The nanobody covers a surface of bacterial MoaE, a molybdenum cofactor biosynthesis protein, where helices meet a loop and a strand. Hydrophobic side chains lie here beside charged groups and accessible backbone. All structures and binding changes described are computational predictions, not experimental observations.

Target sequence: MFSLSSTAIDREALRARVISPAAGGFVSFEGWVRENNEGKEVSALEYEAYAELAVAEGKKIVAEAERFGIIEAECVHRTGALAIGDLAVMVVVSSAHRKAAFEACEYIINEIKSRVPIWKRETYTDGETTWVNCSHQHATGTKS

Starting nanobody: EVQLVESGGGLVQAGGSLRLSCVASGIDISNDRLAWYRQPPGNERDWVATILIGEIRYADSVKGRFTVSRDNAKNTLYLQMNSLEPEDTATYYCWDFDRPIWGQGTLVTVSS

Predicted complex (target, then binder):
């Protein structure tokens, strides 16, 4: 299952959804909102998505991860306003043995970043707003 | 004004080839994470491929048949489509993850 949430992700509730008597391993990934270090302080951060497309692609990605021989996997991504340190995305995976859980968890988060139309908007303390490329900071970082 | 404009669509016989273009204006896309999506008639939009520096990812349904490339001098993203099948019939869109904008789309029709 993949979903978007406009409210805080409940870590314990999400972890509980993949518990199984057949599971010998559990792996999770948590993506957190980081402090901006480009000489500006962030006053607000917002995740936006094309919700129907994001959910459709996210569900495909989680289903594809079954090829690793896992028991259950789920992913929730935040939308809306977040603060530094907030949980932006969580992946949970259970499997009989640890290797499948690690591989599926990495697959899910990597595919989400490559395929799912979710983006981050930062507002700085001086009122400026930029779109943030989490994977690129080099030649295009001057556009803010 | 920032725009992405797709072109190169058309009618083609099964087994044929087309090359789609997505030309960017108002921005330099040479280091952006870019993607192709497609929307088959009456269906939801599906991911096709993503390109970024040093990495290209393809949907399983198009691997080996489609190739993505980028021409920085022309500020253009390409999708080379070979061995086209009727199931490839769709409107194709380019997308820039770093500037959340869509193009208008270009229609590809593959006849059997």
């Amino acid at each position: 299952m993949f979903s978007l949430s406009s409210t805080a992700i409940d870590r314990e509730a999400l972890r509980a959804r993949v518990i199984s008597p057949a599971a010998g391993g559990f792996v999770s990934f948590e993506g957190w909102v980081r402090e901006n270090n480009e000489g500006k302080e962030v006053s607000a951060l917002e995740y936006e998505a094309y919700a129907e497309l994001a959910v459709a692609e996210g569900k495909k990605i989680v289903a594809e991860a079954e090829r690793f021989g896992i028991i259950e996997a789920e992913c929730v991504h935040r939308t809306g306003a977040l603060a530094i340190g907030d949980l932006a995305v969580m992946v949970v995976v259970s499997s009989a043995h640890r290797k499948a859980a690690f591989e599926a968890c990495e697959y899910i988060i990597n595919e989400i970043k490559s395929r799912v139309p979710i983006w981050k908007r930062e507002t700085y303390t001086d009122g400026e707003t930029t779109w943030v490329n989490c994977s690129h900071q080099h030649a295009t970082g001057t556009k803010s | 004004e920032v725009q992405l404009v797709e072109s190169g669509g058309g009618l083609v016989q099964a087994g044929g080839s087309l090359r789609l273009s997505c030309v960017a204006s108002g921005i330099d896309i040479s280091n952006d994470r870019l993607a192709w999506y497609r929307q088959p008639p009456g269906n939801e939009r599906d991911w096709v491929a993503t390109i970024l520096i040093g990495e290209i990812r393809y949907a399983d349904s198009v691997k080996g048949r489609f190739t993505v490339s980028r021409d920085n001098a022309k500020n253009t993203l390409y999708l080379q489509m070979n061995s086209l099948e009727p199931e490839d019939t769709a409107t194709y869109y380019c997308w820039d993850f770093d500037r959340p904008i869509w193009g208008q789309g270009t229609l590809v029709t593959v006849s059997s």

Numbering is sequential along each chain, not by an antibody scheme, and residues belong to the binder unless assigned to the target.

Initially, framework residues Tyr37, Arg45 and Trp102 gather around target Leu53. In CDR2, Thr50 meets target Ser114 and Arg57 pairs with target Glu111. In CDR3, Trp95, Phe97 and Pro100 cover much of the target's stretch from Ser114 to Trp119. Each candidate is built on and compared with the current lead, at first this starting design.

## Candidate 1

N31R/T50E is predicted to bind far more weakly, and no reliable complex emerges. Asn31 in CDR1 has no steady partner, but Thr50 rests against target Ser114 and hydrogen-bonds to its backbone. A longer, charged glutamate may fit poorly there, although either replacement could be responsible.

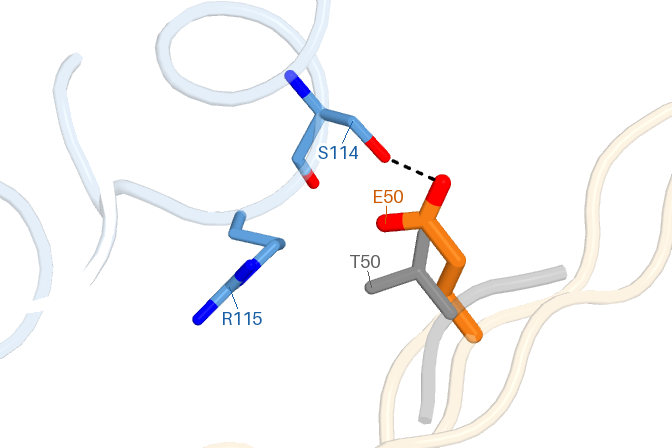
T50E beside target Ser114 and Arg115, with the old side chain gray, the new one orange and target residues blue. Here and below, any dashes link polar atoms that lie close in one sampled model; a bond that most other predictions lack is treated as absent in the text.

## Candidate 2

The predicted effect of R57H/P100L is strongly negative. Shorter, mostly neutral histidine is unlikely to preserve Arg57's salt bridge to target Glu111, while leucine replaces the proline ring lying against target Trp119. The new contacts are uncertain.

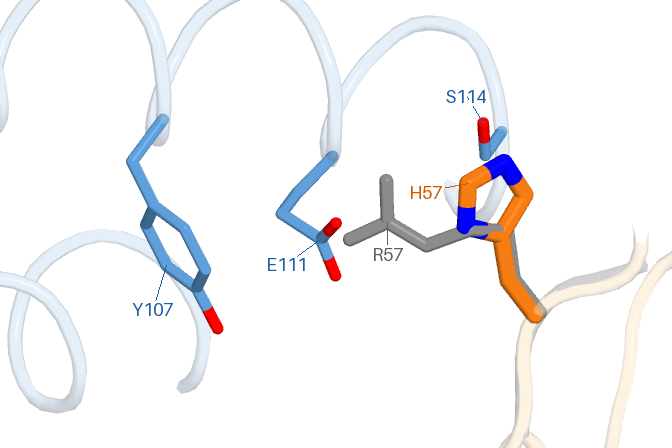
R57H, overlaid on the earlier pose, near target Glu111 and Ser114.

## Candidate 3

R57N/D98H is expected to be a much weaker binder, and it cannot be placed with confidence. Asp98 in CDR3 has no lasting contact, so suspicion falls on losing Arg57's positive charge opposite target Glu111, though His98 may contribute.

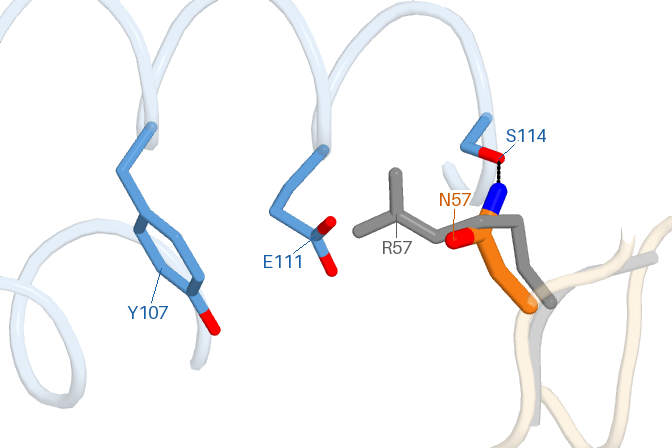
R57N near target Tyr107, Glu111 and Ser114.

## Candidate 4

D32F/D98H is far inferior by the score. Neither aspartate steadily touches the target, and the variant has no dependable pose, so the contacts leave this result unexplained.

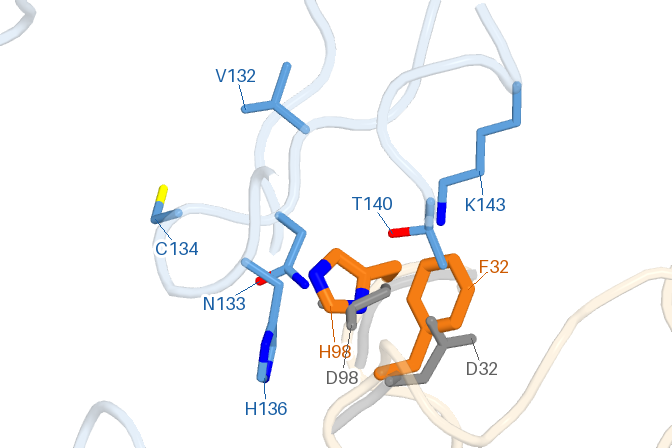
D32F/D98H, overlaid on the earlier pose, near target Asn133 and His136.

## Candidate 5

N31Y/R33G is predicted to impair binding. Of these CDR1 residues, only Arg33 reaches the target, grazing its Lys113. Glycine may loosen the loop, but with the new placement uncertain, that remains conjecture.

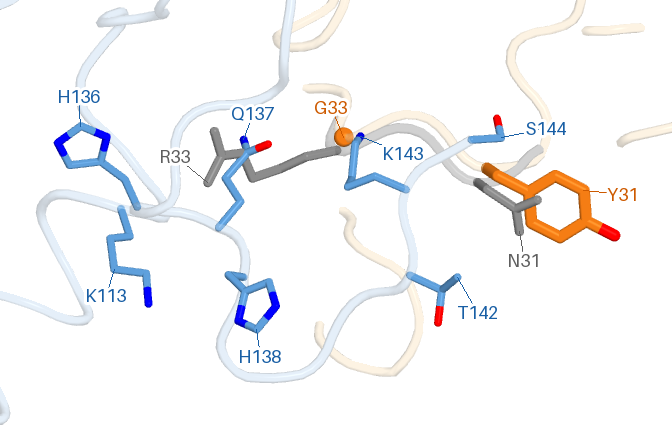
N31Y/R33G near target Lys113, His136 and Gln137.

## Candidate 6

R33K/F97W is predicted to bind more tightly and becomes the current lead. Lys33 hydrogen-bonds to the backbone of target Lys113, which arginine only brushes. Like phenylalanine, Trp97 lies against target Arg115, Val116 and Pro117. Positions 97 and 50 stop packing against target Ser114, but Trp47 gains a hydrogen bond to that serine's backbone. The added bonds plausibly help, though neither replacement is tested alone.

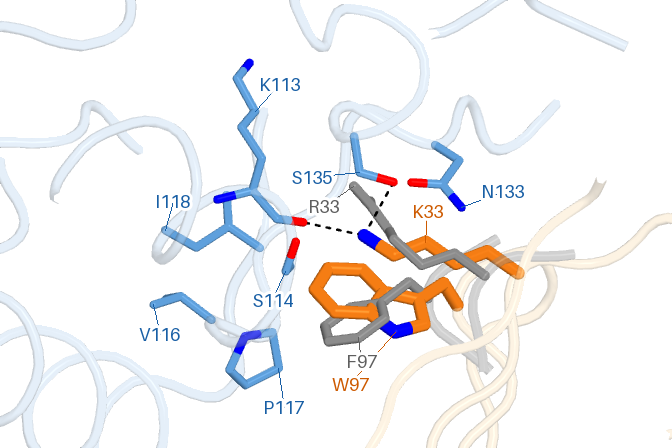
R33K/F97W beside target Lys113, Val116 and Pro117.

## Candidate 7

D98G/R99H is superior by the score and is carried forward. Neither original residue has a steady contact, nor does His99, and Gly98 only skims target Trp131 and Asn133. The binder shifts, however: Thr50 regains its packing, while Trp47's new bond, Trp97's contact with target Arg115 and a salt bridge from Asp60 to target Arg67 disappear.

In this pose, Trp97 hydrogen-bonds to the backbone of target Val116 and Ile118. Glycine's flexibility may let CDR3 settle more favorably.

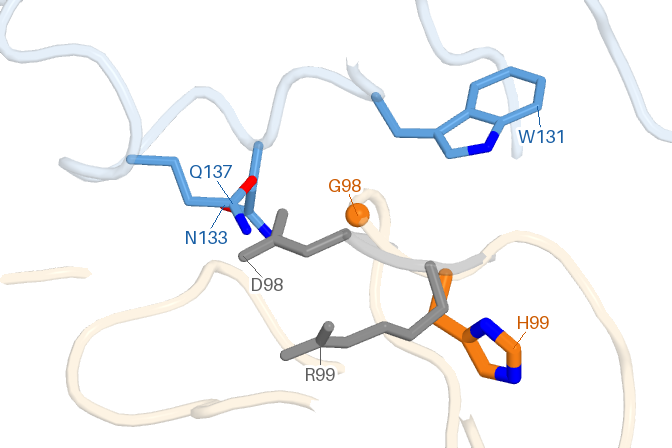
D98G/R99H near target Trp131, Asn133 and Gln137.

## Candidate 8

With T50S/I53L/W95Y, predicted binding is much weaker, and the pose is unresolved. Serine lacks the methyl group of Thr50 beside target Ser114, and tyrosine offers less ring surface than Trp95 to target Pro117 and Trp119. Ile53 scarcely reaches target Ser135, making lost packing at the other positions a reasonable guess.

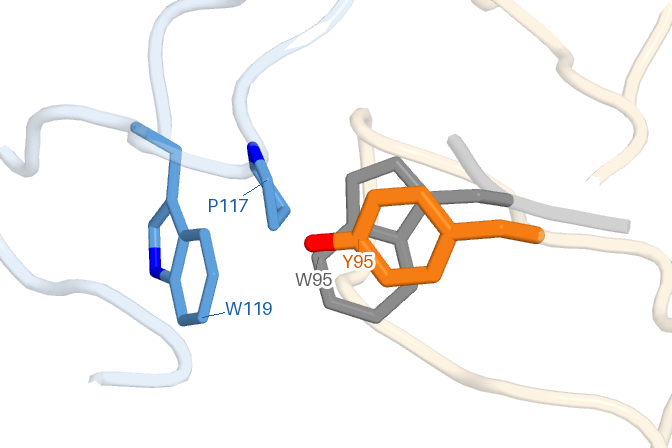
W95Y beside target Pro117 and Trp119.

## Candidate 9

K33N/T50S/W97V is predicted to impair binding severely. All three original residues hydrogen-bond to the target's backbone, and all become smaller. No trustworthy arrangement emerges, but valine has neither the indole NH nor the broad face that Trp97 presents to target Pro117 and Trp119.

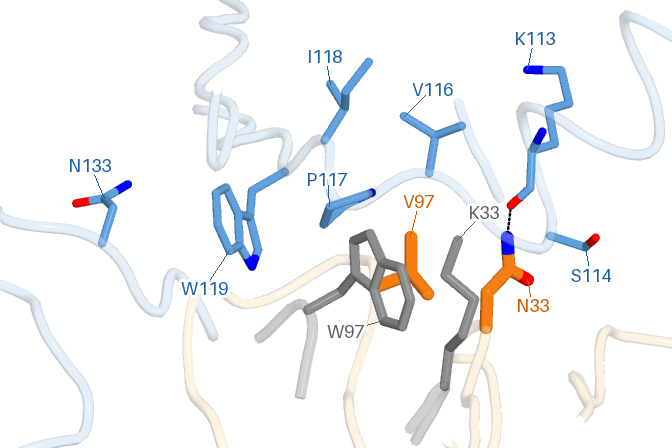
K33N/W97V near target Lys113, Pro117 and Trp119.

## Candidate 10

K33R/W97F, restoring two starting residues, is far inferior by the score. Arg33 keeps the bond to target Lys113 but loses Lys33's backbone hydrogen bond to target Asn133. Phe97 packs against target Val116 and Pro117, yet its ring cannot donate a hydrogen bond. This suggests that aromatic packing supplies only part of what the pair contributes.

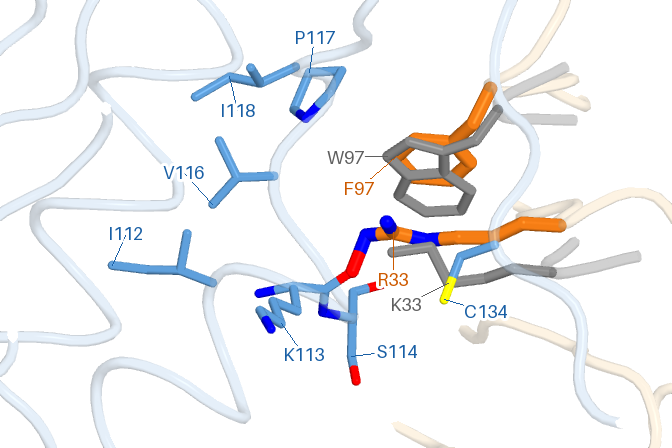
K33R/W97F beside target Lys113, Val116 and Ile118.

## Candidate 11

For D32S/K33W, the predicted effect is sharply negative. Ser32 gives up Asp32's packing against target Asn133. Trp33 lies against that residue but lacks Lys33's hydrogen bonds, and Trp97 loses its bond to target Val116. Bulk seems a poor substitute for these polar links.

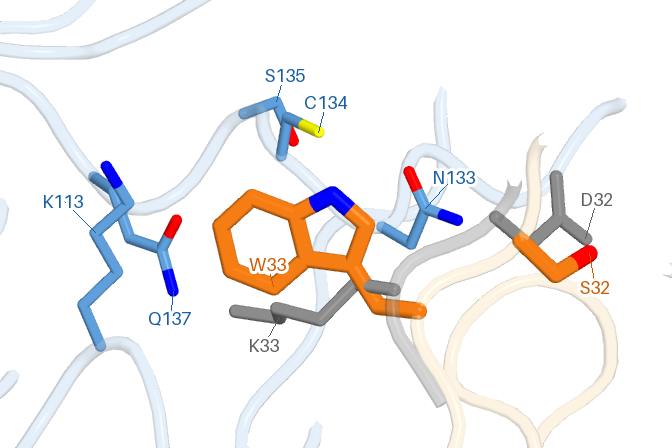
D32S/K33W near target Lys113 and Asn133.

## Candidate 12

N31Q/W97Y is expected to be a far weaker binder, with no clear placement. In the current lead, Asn31's backbone hydrogen-bonds to target Ser135, which glutamine could in principle also do. Tyrosine's hydroxyl sits differently from tryptophan's NH and may miss the target's backbone.

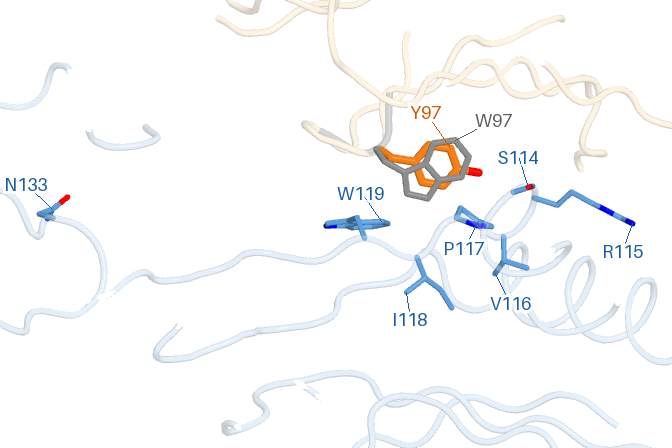
W97Y near target Val116, Pro117 and Ile118.

## Candidate 13

L52V/P100G is predicted to bind much more weakly. Val52 loses Leu52's faint contact with target Ser114 and Ser135. Pro100 nestles against target Trp119 and Trp131, whereas glycine merely grazes target Trp119 and His136. The binder moves, and Trp97's bond to target Val116 breaks. Proline probably provides both a surface for aromatic rings and loop stiffness.

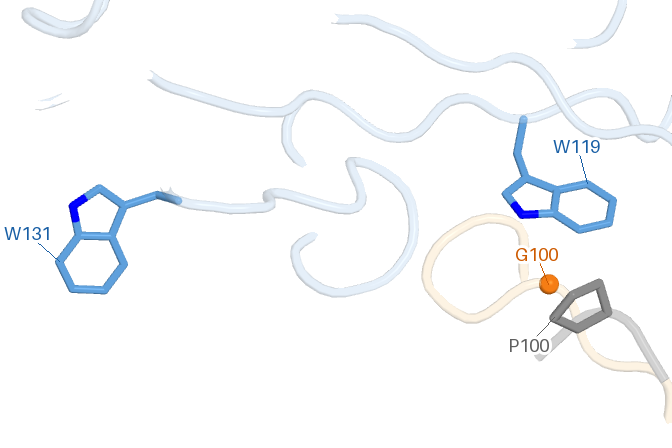
P100G beside target Trp119 and Trp131.

## Candidate 14

I56T/R57Y/W97F has a large negative predicted effect, and its contacts cannot be assigned. Ile56 has no regular partner. The likelier costs are the loss of Arg57, which engages target Glu111 and Ser114, and of Trp97's hydrogen-bond donor.

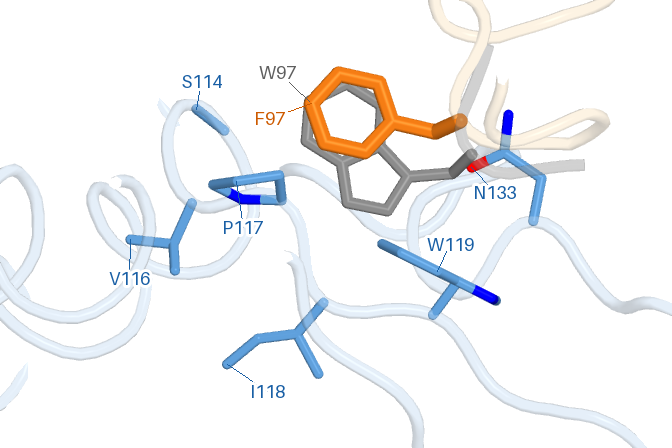
W97F near target Val116, Ile118 and Trp119.

## Candidate 15

N31W/D32G/R57S is inferior by the score. Trp31 loses the bond to target Ser135, Gly32 hardly reaches target Asn133, and Ser57 trades arginine's salt bridge and hydrogen bond for a light touch on target Ser114. Thr50's packing and Trp97's bond to target Val116 also go, so the cost may be spread widely.

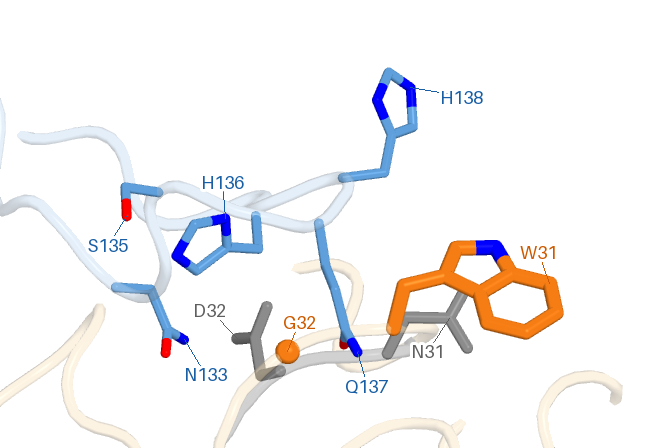
N31W/D32G near target Asn133 and Ser135.

## Candidate 16

G98K/P100Y is predicted to impair binding greatly. Both replacements enlarge CDR3 where Gly98 skims target Trp131 and Asn133, and Pro100 meets the target's tryptophans. Crowding or an altered loop shape is plausible, though no reliable structure is available to check.

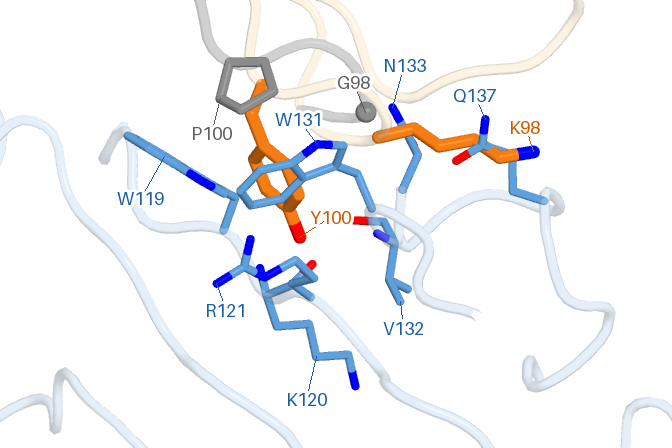
G98K/P100Y, overlaid on the earlier pose, near target Trp119 and Trp131.

## Candidate 17

D32M/L52G/I56P is expected to be a stronger binder and becomes the current lead. Met32 packs against target Asn133 as aspartate does, Gly52 drops leucine's marginal contacts, and Pro56, like isoleucine, has no steady partner. Elsewhere, Asp60 regains its salt bridge to target Arg67. Glycine and proline may reshape CDR2 to allow this, but the three contributions cannot be separated.

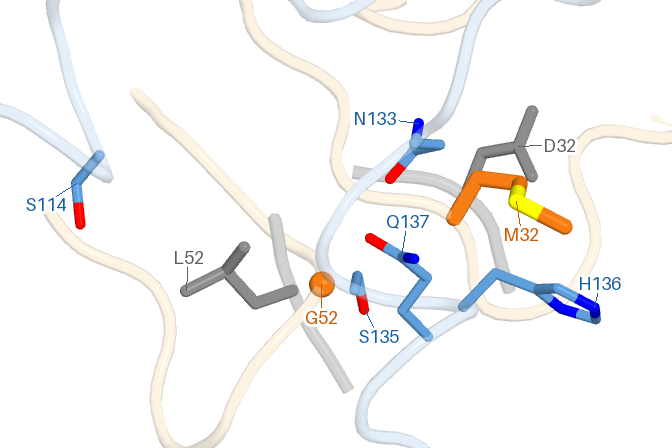
D32M/L52G near target Ser114, Asn133 and Ser135.

## What the predictions favor

Candidate 17 is the best design overall and is predicted to bind far more tightly than the start. It carries D32M/R33K/L52G/I56P/F97W/D98G/R99H.

Final sequence: EVQLVESGGGLVQAGGSLRLSCVASGIDISNMKLAWYRQPPGNERDWVATIGIGEPRYADSVKGRFTVSRDNAKNTLYLQMNSLEPEDTATYYCWDWGHPIWGQGTLVTVSS

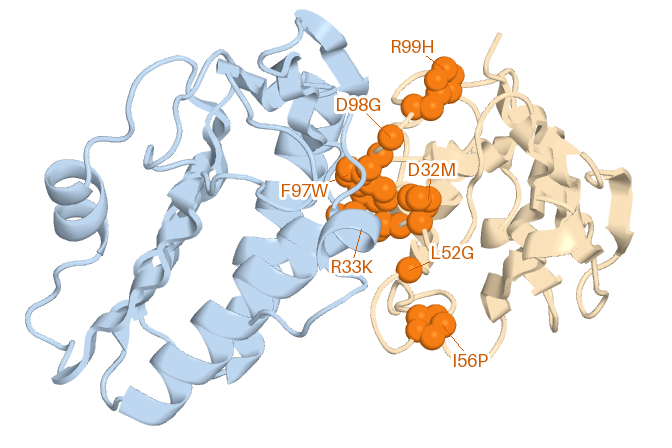
The whole final complex, with the target pale blue, the binder pale orange and side chains that differ from the start as orange spheres.

The predictions favor a binder that hydrogen-bonds to the target's exposed backbone while covering the hydrophobic surface beside it. Lys33, Thr50 and Trp97 supply bonds along target Lys113 to Ile118. The broad ring of Trp95 covers target Pro117 and Trp119, and compact Pro100 meets target Trp119 and Trp131. Opposite target Glu111, long, positive Arg57 appears preferred.

The framework completes the interface with Tyr37, Arg45 and Trp102 around target Leu53, Trp47 against target Glu57 and Arg115, and salt bridges from Asp46 and Asp60 to target Lys60 and Arg67. Alternatives at these positions are untested.

Because replacements always come in groups, individual preferences remain inferences. The modelled results leave room for change at lightly engaged positions such as 32, 52, 56, 98 and 99, though not for every combination. They argue against removing the charge at 57, shrinking the tryptophans at 95 and 97, replacing Thr50 or Pro100, or trading Lys33's hydrogen bonds for bulk.